# A nanobody against the strands of a bacterial ferredoxin

The surface covered by this nanobody consisted mostly of β-strands near the target's N-terminus, where valines and isoleucines lay among charged side chains. The target was a Terrabacteria protein belonging to the ferredoxin subunits of nitrite reductase and ring-hydroxylating dioxygenase.

Target sequence: MAVRICAVEDIKPGKAIRVKIGETAIAIVRTKAGDVKALDDKCSHGEISLSEGFVDNETIECWAHGAKFSLTTGEALTLPAFESVAVYEVIIDNGDIFLEIDAE

Starting nanobody: EVQLVESGGGVVQPGRSLRLSCAASGFTLSKYAMHWVRQAPGKGLEWIGWIDTDGNTAYNPSLKSLVTISRDDSTNTLYLQMNSLRAEDTAIYYCARQDFSGNEIDIGYWGKGTLVTVSS

Predicted starting complex, target first:
Amino acid sequence: MAVRICAVEDIKPGKAIRVKIGETAIAIVRTKAGDVKALDDKCSHGEISLSEGFVDNETIECWAHGAKFSLTTGEALTLPAFESVAVYEVIIDNGDIFLEIDAE
Amino acid sequence: EVQLVESGGGVVQPGRSLRLSCAASGFTLSKYAMHWVRQAPGKGLEWIGWIDTDGNTAYNPSLKSLVTISRDDSTNTLYLQMNSLRAEDTAIYYCARQDFSGNEIDIGYWGKGTLVTVSS
Repeated sequence: MAVRICAVEDIKPGKAIRVKIGETAIAIVRTKAGDVKALDDKCSHGEISLSEGFVDNETIECWAHGAKFSLTTGEALTLPAFESVAVYEVIIDNGDIFLEIDAE
Repeated sequence: EVQLVESGGGVVQPGRSLRLSCAASGFTLSKYAMHWVRQAPGKGLEWIGWIDTDGNTAYNPSLKSLVTISRDDSTNTLYLQMNSLRAEDTAIYYCARQDFSGNEIDIGYWGKGTLVTVSS
């Protein structure tokens, strides 16, 4: 079951926010086309937030190391990252973003 | 210290109503959006609903007719009213505080939960 996060319109196209639920940090990304995607917020090493990175229609790029990840699959697309990040199911209901998570 | 303490759980018969409380300390409740979430045995978390800083509420569509969230700012207490309880409503019920700052939403303060058991 999904948890309500915010309204879609709280995130401008081409922007991302960080959402922390308990110990879990998730980047919620609104693509330039207006779609909403969700993935782990943590880039390869340390506490670098992907939500602060550069958003494209299908990728997000870490500002610190230039690593790109697929917004659809979470796959690392460029070095130095080689490990994928988790992606989360996003449900849009009446203009609100709901996020499906399994862990607390 | 920020604390959330849920109470009002227990064993109830199906069809009855129950009101849960979430006592907040260390912060002013009305300055934060607040969530109610539950977890049935062996299941994942289920979002029940939300009350924002203006007092607006939104609910899980599957529960919308059965639950009401309110708060009492004078006692710094959040409430969950549950009606027509069913066996599937058996769960641990949590309240959680949502922070919003800059480019971040943080649902990071949770109570320990209160158990509701609906048993015929």

Nothing was measured; all structures and effects on binding were a model's predictions. Numbering is sequential along each chain and follows no antibody scheme.

Initially, the binder's CDR3 loop ran alongside a target strand, its Asn103, Ile105 and Ile107 making backbone hydrogen bonds with the target's Arg18, Lys20 and Gly22. Binder Glu104 and Asp106 formed salt bridges with Arg18 and Lys20, respectively. Framework Trp47 covered target Val3, Arg4 and Phe98, and Trp50 of CDR2 also lay against Arg4. Each design made one substitution in the incumbent, the best binder predicted so far.

## 1. Position 104 in CDR3

Changing glutamate 104 to tryptophan gave a poorer predicted binder. The glutamate had rested against target Arg18 and paired with its charge, a pairing that a neutral indole cannot supply. The variant could not be placed reliably, so its contacts remained unknown.

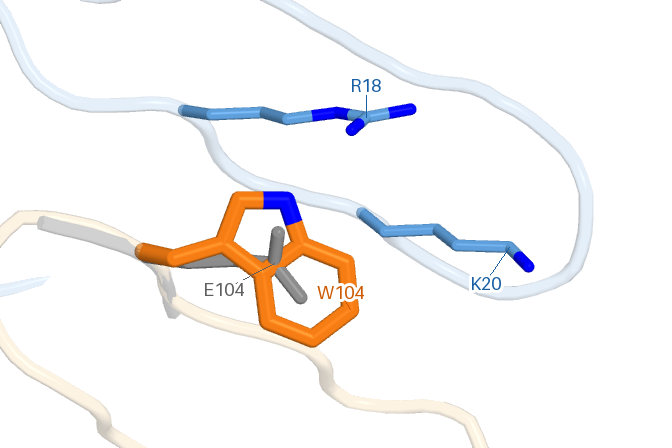
Glutamate 104 (gray) to tryptophan (orange), with target Arg18 and Lys20 (blue). Throughout, dashed lines are the polar contacts of just the one model drawn; a bond that most other predictions lack is treated as absent in the text.

## 2. Position 104 in CDR3

Glutamate 104 to tyrosine also made a poorer predicted binder than the starting design. Again no dependable binding geometry emerged. Both aromatic substitutions removed the negative charge, suggesting that the salt bridge to target Arg18 mattered in this incumbent.

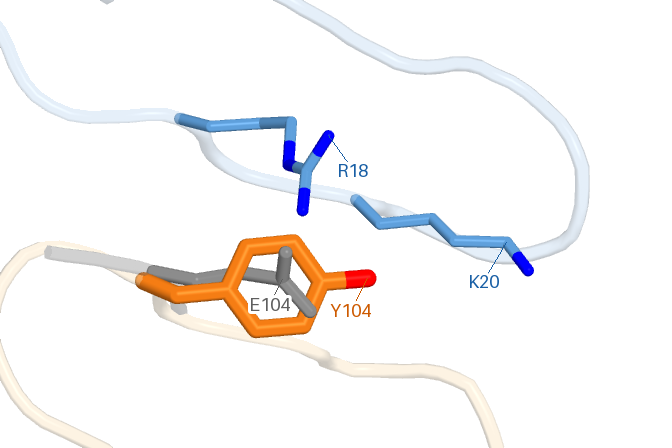
Glutamate 104 to tyrosine, with target Arg18 and Lys20.

## 3. Position 56 in CDR2

Asparagine 56 to arginine produced a far better predicted binder, which became the incumbent. The asparagine had made no lasting contact, whereas the longer arginine reached target Asp96 in a salt bridge, apparently outweighing the nearby positive charge of target Arg4.

CDR3 contacts changed too. Phe100 gained packing against target Asp10, while Asn103 and Glu104 lost theirs against target Ile17 and Arg18, respectively.

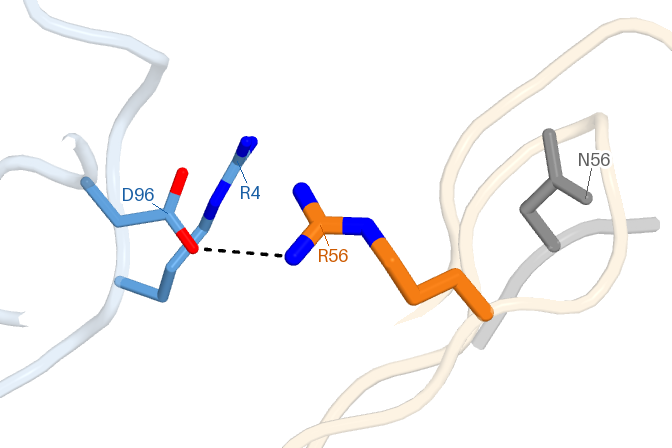
Asparagine 56 to arginine, with target Arg4 and Asp96.

## 4. Position 104 in CDR3

With Arg56 carried forward, glutamate 104 to tyrosine yielded a poorer predicted binder. Glutamate had bridged to target Arg18 and leaned on Lys20. Tyrosine lay against both but could form no ion pair, which probably accounted for the decline. Framework Asn60 also lost contact with target Met1.

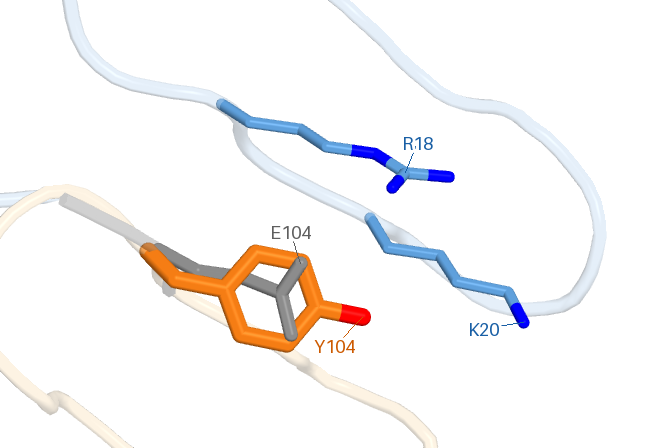
Glutamate 104 to tyrosine, beside target Arg18 and Lys20.

## 5. Position 35 in CDR1

The design changing histidine 35 to aspartate was a far poorer predicted binder. Histidine had only grazed target Val3 and Arg4, and the variant's placement was uncertain. Such light contacts did not explain so large a loss, although a charge here might have disturbed the nanobody's own packing.

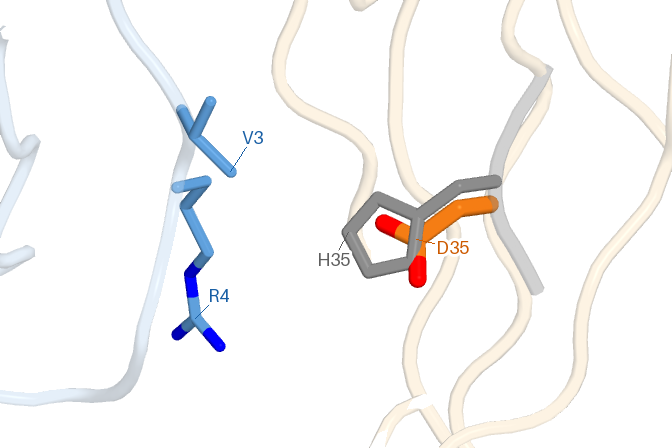
Histidine 35 to aspartate, with target Val3 and Arg4.

## 6. Position 105 in CDR3

Isoleucine 105 to phenylalanine gave a far better predicted binder and joined Arg56 in the incumbent. Isoleucine had touched target Ile5, Cys6, Ile17 and Val19. Of these, the ring retained Ile5 and Val19, and the backbone bonds to Arg18 and Lys20 persisted.

Binder Phe100 now covered Cys6 and Ile17, and Asn103 regained Ile17. Binder Gln98 lost a hydrogen bond to the Ile5 backbone, and Glu104 left Lys20. The gain plausibly came from two phenylalanines sharing the hydrophobic patch.

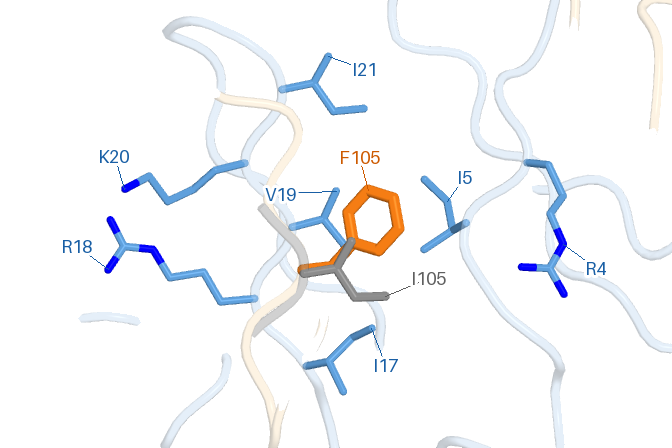
Isoleucine 105 to phenylalanine, with target Arg4, Ile5 and Ile17 through Ile21.

## 7. Position 104 in CDR3

In the new incumbent, glutamate 104 to tyrosine left predicted binding about the same and was not adopted. Glutamate now merely rested against target Arg18, as did tyrosine. A substitution that had been costly earlier was tolerated, presumably because no salt bridge remained to lose.

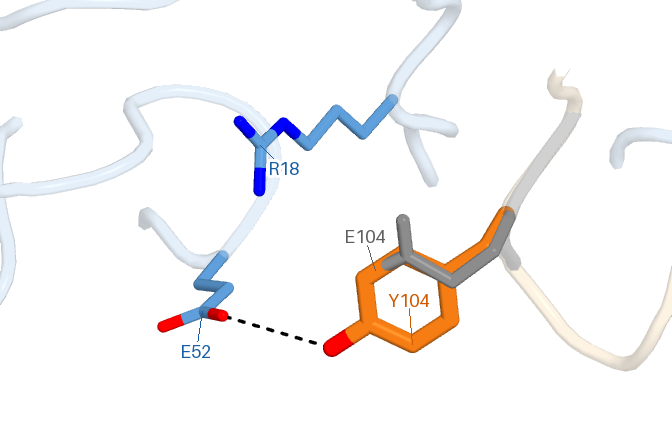
Glutamate 104 to tyrosine, with target Arg18 and Glu52.

## 8. Position 55 in CDR2

Glycine 55 to leucine resulted in a poorer predicted binder. Neither residue consistently touched the target, but binder Phe100 lost its contact with target Asp10. Glycine permits backbone angles that leucine disfavors, so the loop beside Arg56 may have been strained.

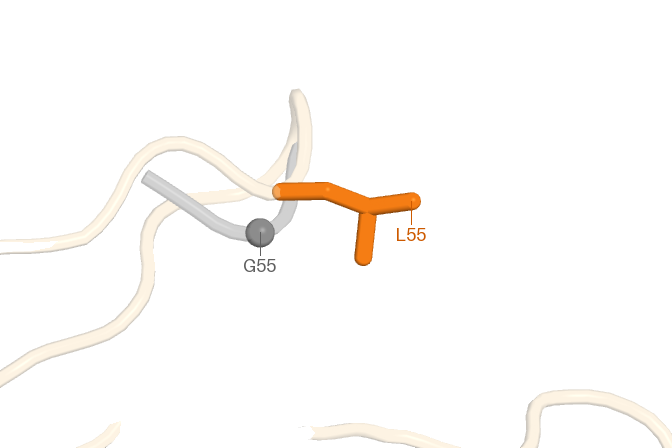
Glycine 55 to leucine, with no target residue near enough to draw.

## 9. Position 106 in CDR3

Aspartate 106 to glutamine gave a comparable predicted binder, and the incumbent stood. Aspartate had lain against target Lys20, by now without its original salt bridge. Glutamine only brushed that lysine, while binder Phe105 gained contact with target Ile21. The negative charge seemed dispensable here.

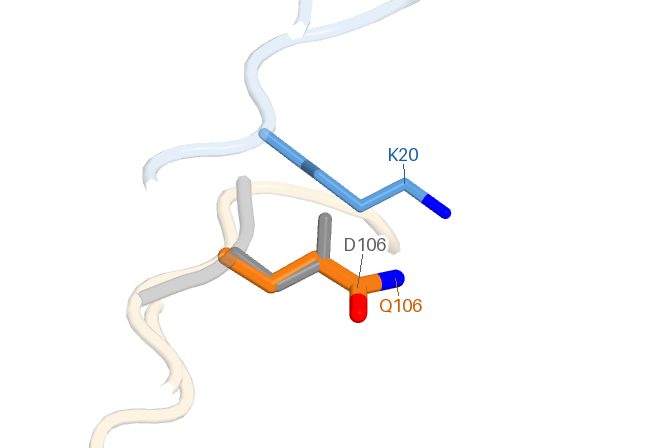
Aspartate 106 to glutamine, with target Lys20.

## 10. Position 98 in CDR3

Changing glutamine 98 to isoleucine made a far poorer predicted binder. Glutamine had scarcely reached target Ile5, and the variant had no trustworthy docked arrangement. The contacts left the loss unexplained; a branched, nonpolar residue may have altered the base of CDR3.

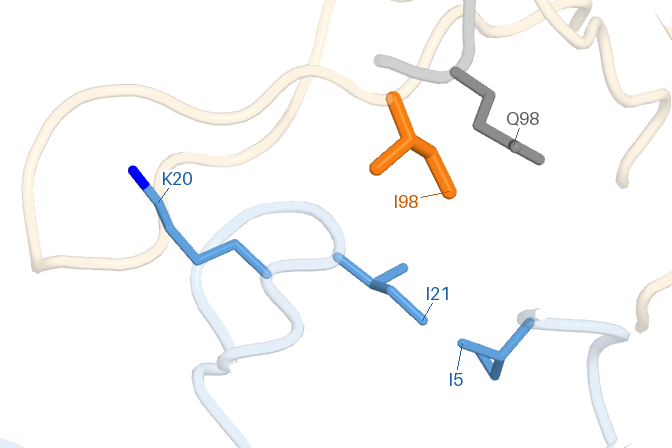
Glutamine 98 to isoleucine, overlaid on the earlier design's pose, with target Ile5, Lys20 and Ile21.

## 11. Position 100 in CDR3

Phenylalanine 100 to threonine led to a poorer predicted binder. The ring had spanned target Cys6, Asp10 and Ile17, whereas threonine, probably too short, held none of them. The salt bridge from binder Arg56 to target Asp96 also disappeared.

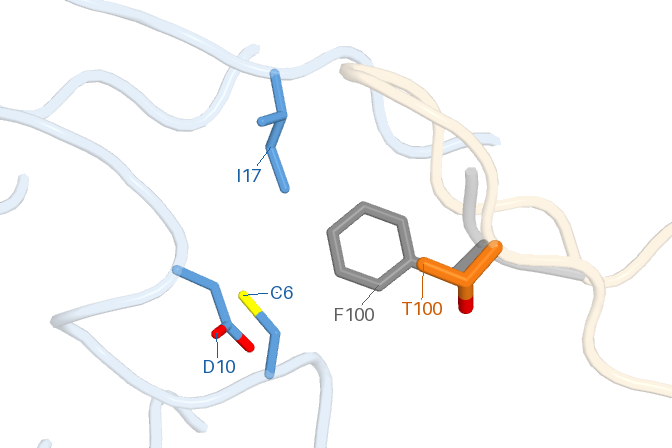
Phenylalanine 100 to threonine, with target Cys6, Asp10 and Ile17.

## 12. Position 50 in CDR2

With tryptophan 50 to aspartate, the nanobody became a far poorer predicted binder. Packing against target Arg4 gave way to a salt bridge with it. Binder Ala58 also met Arg4, and Leu45 gained a backbone hydrogen bond with target Ala103.

These additions apparently could not replace the broad indole surface. An ion pair must pay for shedding water, and need not outperform an aromatic ring against arginine.

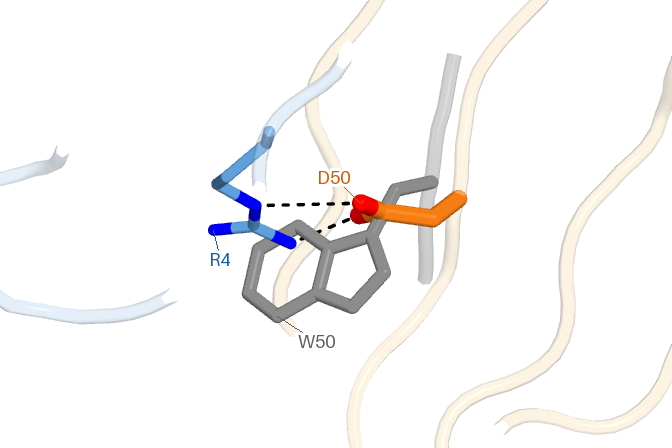
Tryptophan 50 to aspartate, with target Arg4.

## 13. Position 107 in CDR3

Isoleucine 107 to threonine yielded a far poorer predicted binder. Isoleucine had nestled against target Ile21 while its backbone bonded to Lys20 and Gly22. The variant could not be positioned with confidence, perhaps because a smaller, polar side chain no longer secured this end of the strand pairing.

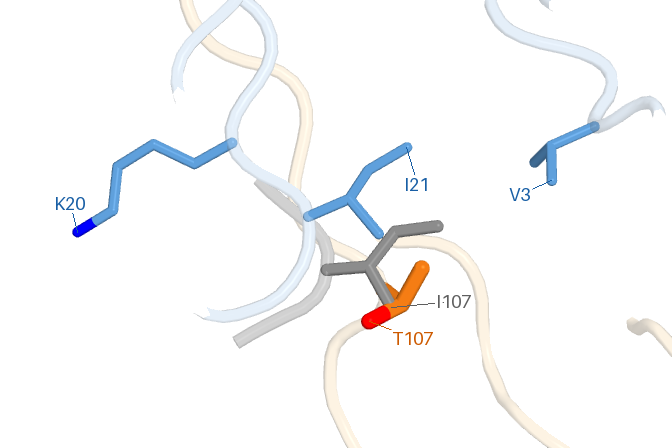
Isoleucine 107 to threonine, with target Val3, Lys20 and Ile21.

## 14. Position 100 in CDR3

The design changing phenylalanine 100 to leucine was a far poorer predicted binder. Like threonine, leucine lost the contacts with target Cys6, Asp10 and Ile17, although binder Phe105 picked up target Ile21. Hydrophobicity alone seemed insufficient without the ring's reach and flat shape.

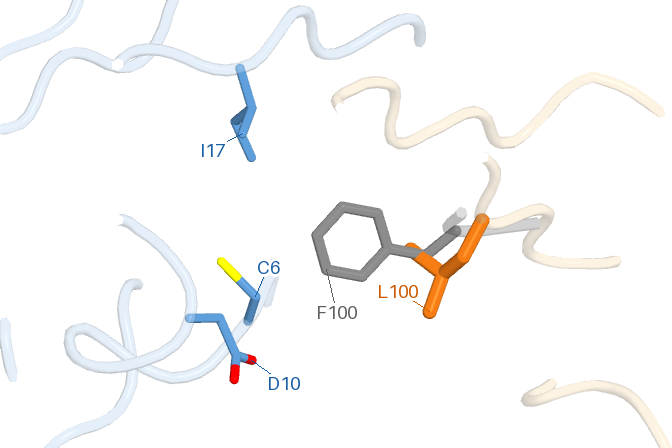
Phenylalanine 100 to leucine, with target Cys6, Asp10 and Ile17.

## 15. Position 35 in CDR1

Histidine 35 to phenylalanine produced a far poorer predicted binder. Glancing contacts with target Val3 and Arg4 became firmer packing against Val3, which did not explain the decline. Since aspartate had also fared badly, the site may have favored histidine's particular combination of size and polarity.

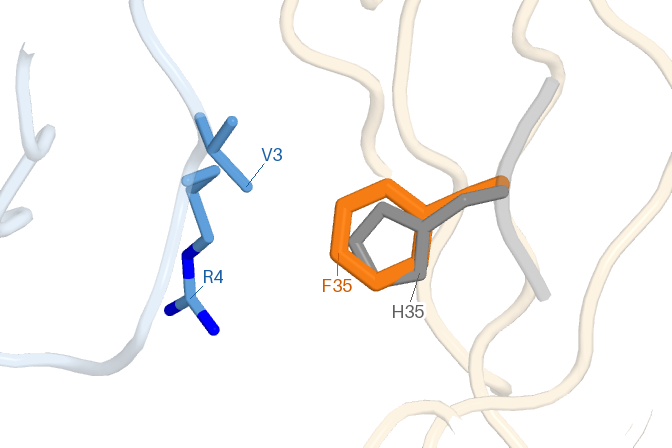
Histidine 35 to phenylalanine, with target Val3 and Arg4.

## 16. Position 56 in CDR2

Arginine 56 to tyrosine gave a far poorer predicted binder. Tyrosine removed the like charge near target Arg4, but forfeited the bridge to Asp96 and found no stable partner. Binder Phe100 also parted from target Asp10. This supported the inference that arginine's ion pair outweighed its repulsion.

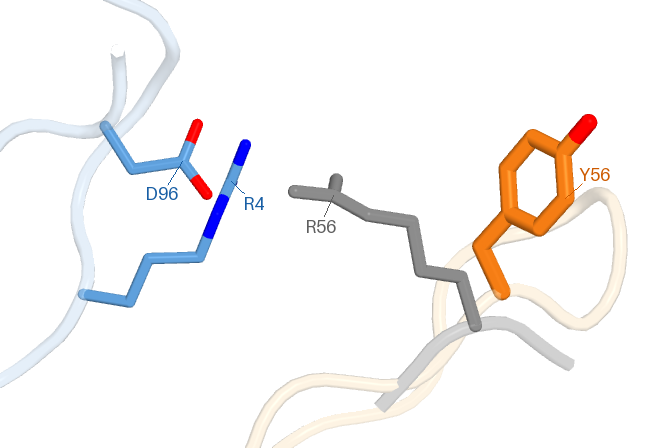
Arginine 56 to tyrosine, with target Arg4 and Asp96.

## 17. Position 105 in CDR3

Changing phenylalanine 105 to tyrosine made a far poorer predicted binder. Tyrosine kept the existing contacts, added target Cys6 and Ile17, and hydrogen-bonded to Asp10. Binder Gln98 and Asn103 bonded to the target backbone at Ile5 and Ala16, respectively, and Glu104 returned to Lys20.

However, binder Phe100 lost Cys6, Asp10 and Ile17. Tyrosine appeared to have won its contacts by displacing a more valuable neighbor.

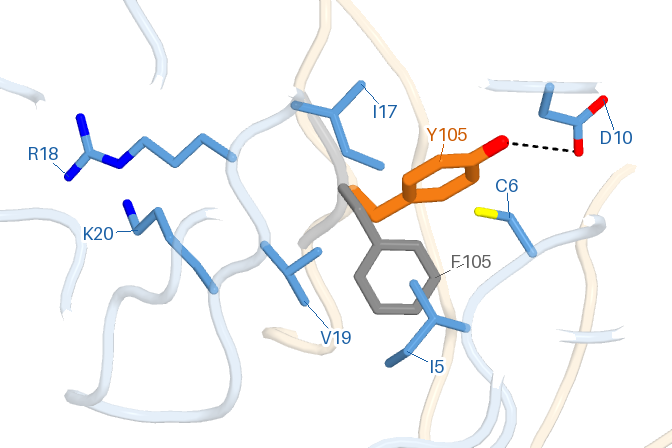
Phenylalanine 105 to tyrosine, with target Ile5, Cys6, Asp10 and Ile17 through Lys20.

## The resulting design and the target's preferences

The best design was the sixth, combining asparagine 56 to arginine with isoleucine 105 to phenylalanine. It was a far better predicted binder than the start, though its interface was modelled with only moderate confidence.

Final sequence: EVQLVESGGGVVQPGRSLRLSCAASGFTLSKYAMHWVRQAPGKGLEWIGWIDTDGRTAYNPSLKSLVTISRDDSTNTLYLQMNSLRAEDTAIYYCARQDFSGNEFDIGYWGKGTLVTVSS

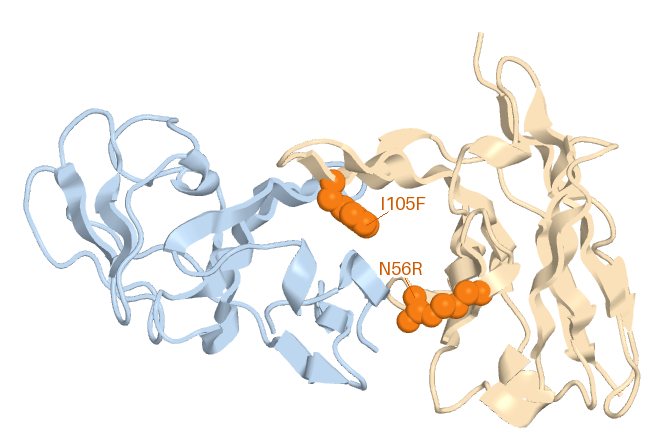
The final complex, with the target pale blue, the binder pale orange, and the substituted Arg56 and Phe105 side chains as orange spheres.

The predictions favored a CDR3 whose backbone paired with target Arg18, Lys20 and Gly22, supported by nonpolar side chains: Phe105 against target Ile5 and Val19, Phe100 across Cys6, Asp10 and Ile17, and Ile107 beside Ile21. Elsewhere, they favored a long, positive residue at binder position 56 to reach target Asp96, and tryptophan at 50 against target Arg4. Binder Trp47, never varied, covered the target's N-terminus and Phe98.

Binder positions 104 and 106 tolerated tyrosine and glutamine, respectively, once their salt bridges were absent. The predictions disfavored smaller residues at 100, a hydroxyl at 105 or 107, aspartate at 50, tyrosine at 56, and the replacements tried for His35, Gly55 and Gln98, despite those three residues' sparse contacts. Overall, they favored preserving fitted aromatic packing over adding polar bonds at its expense.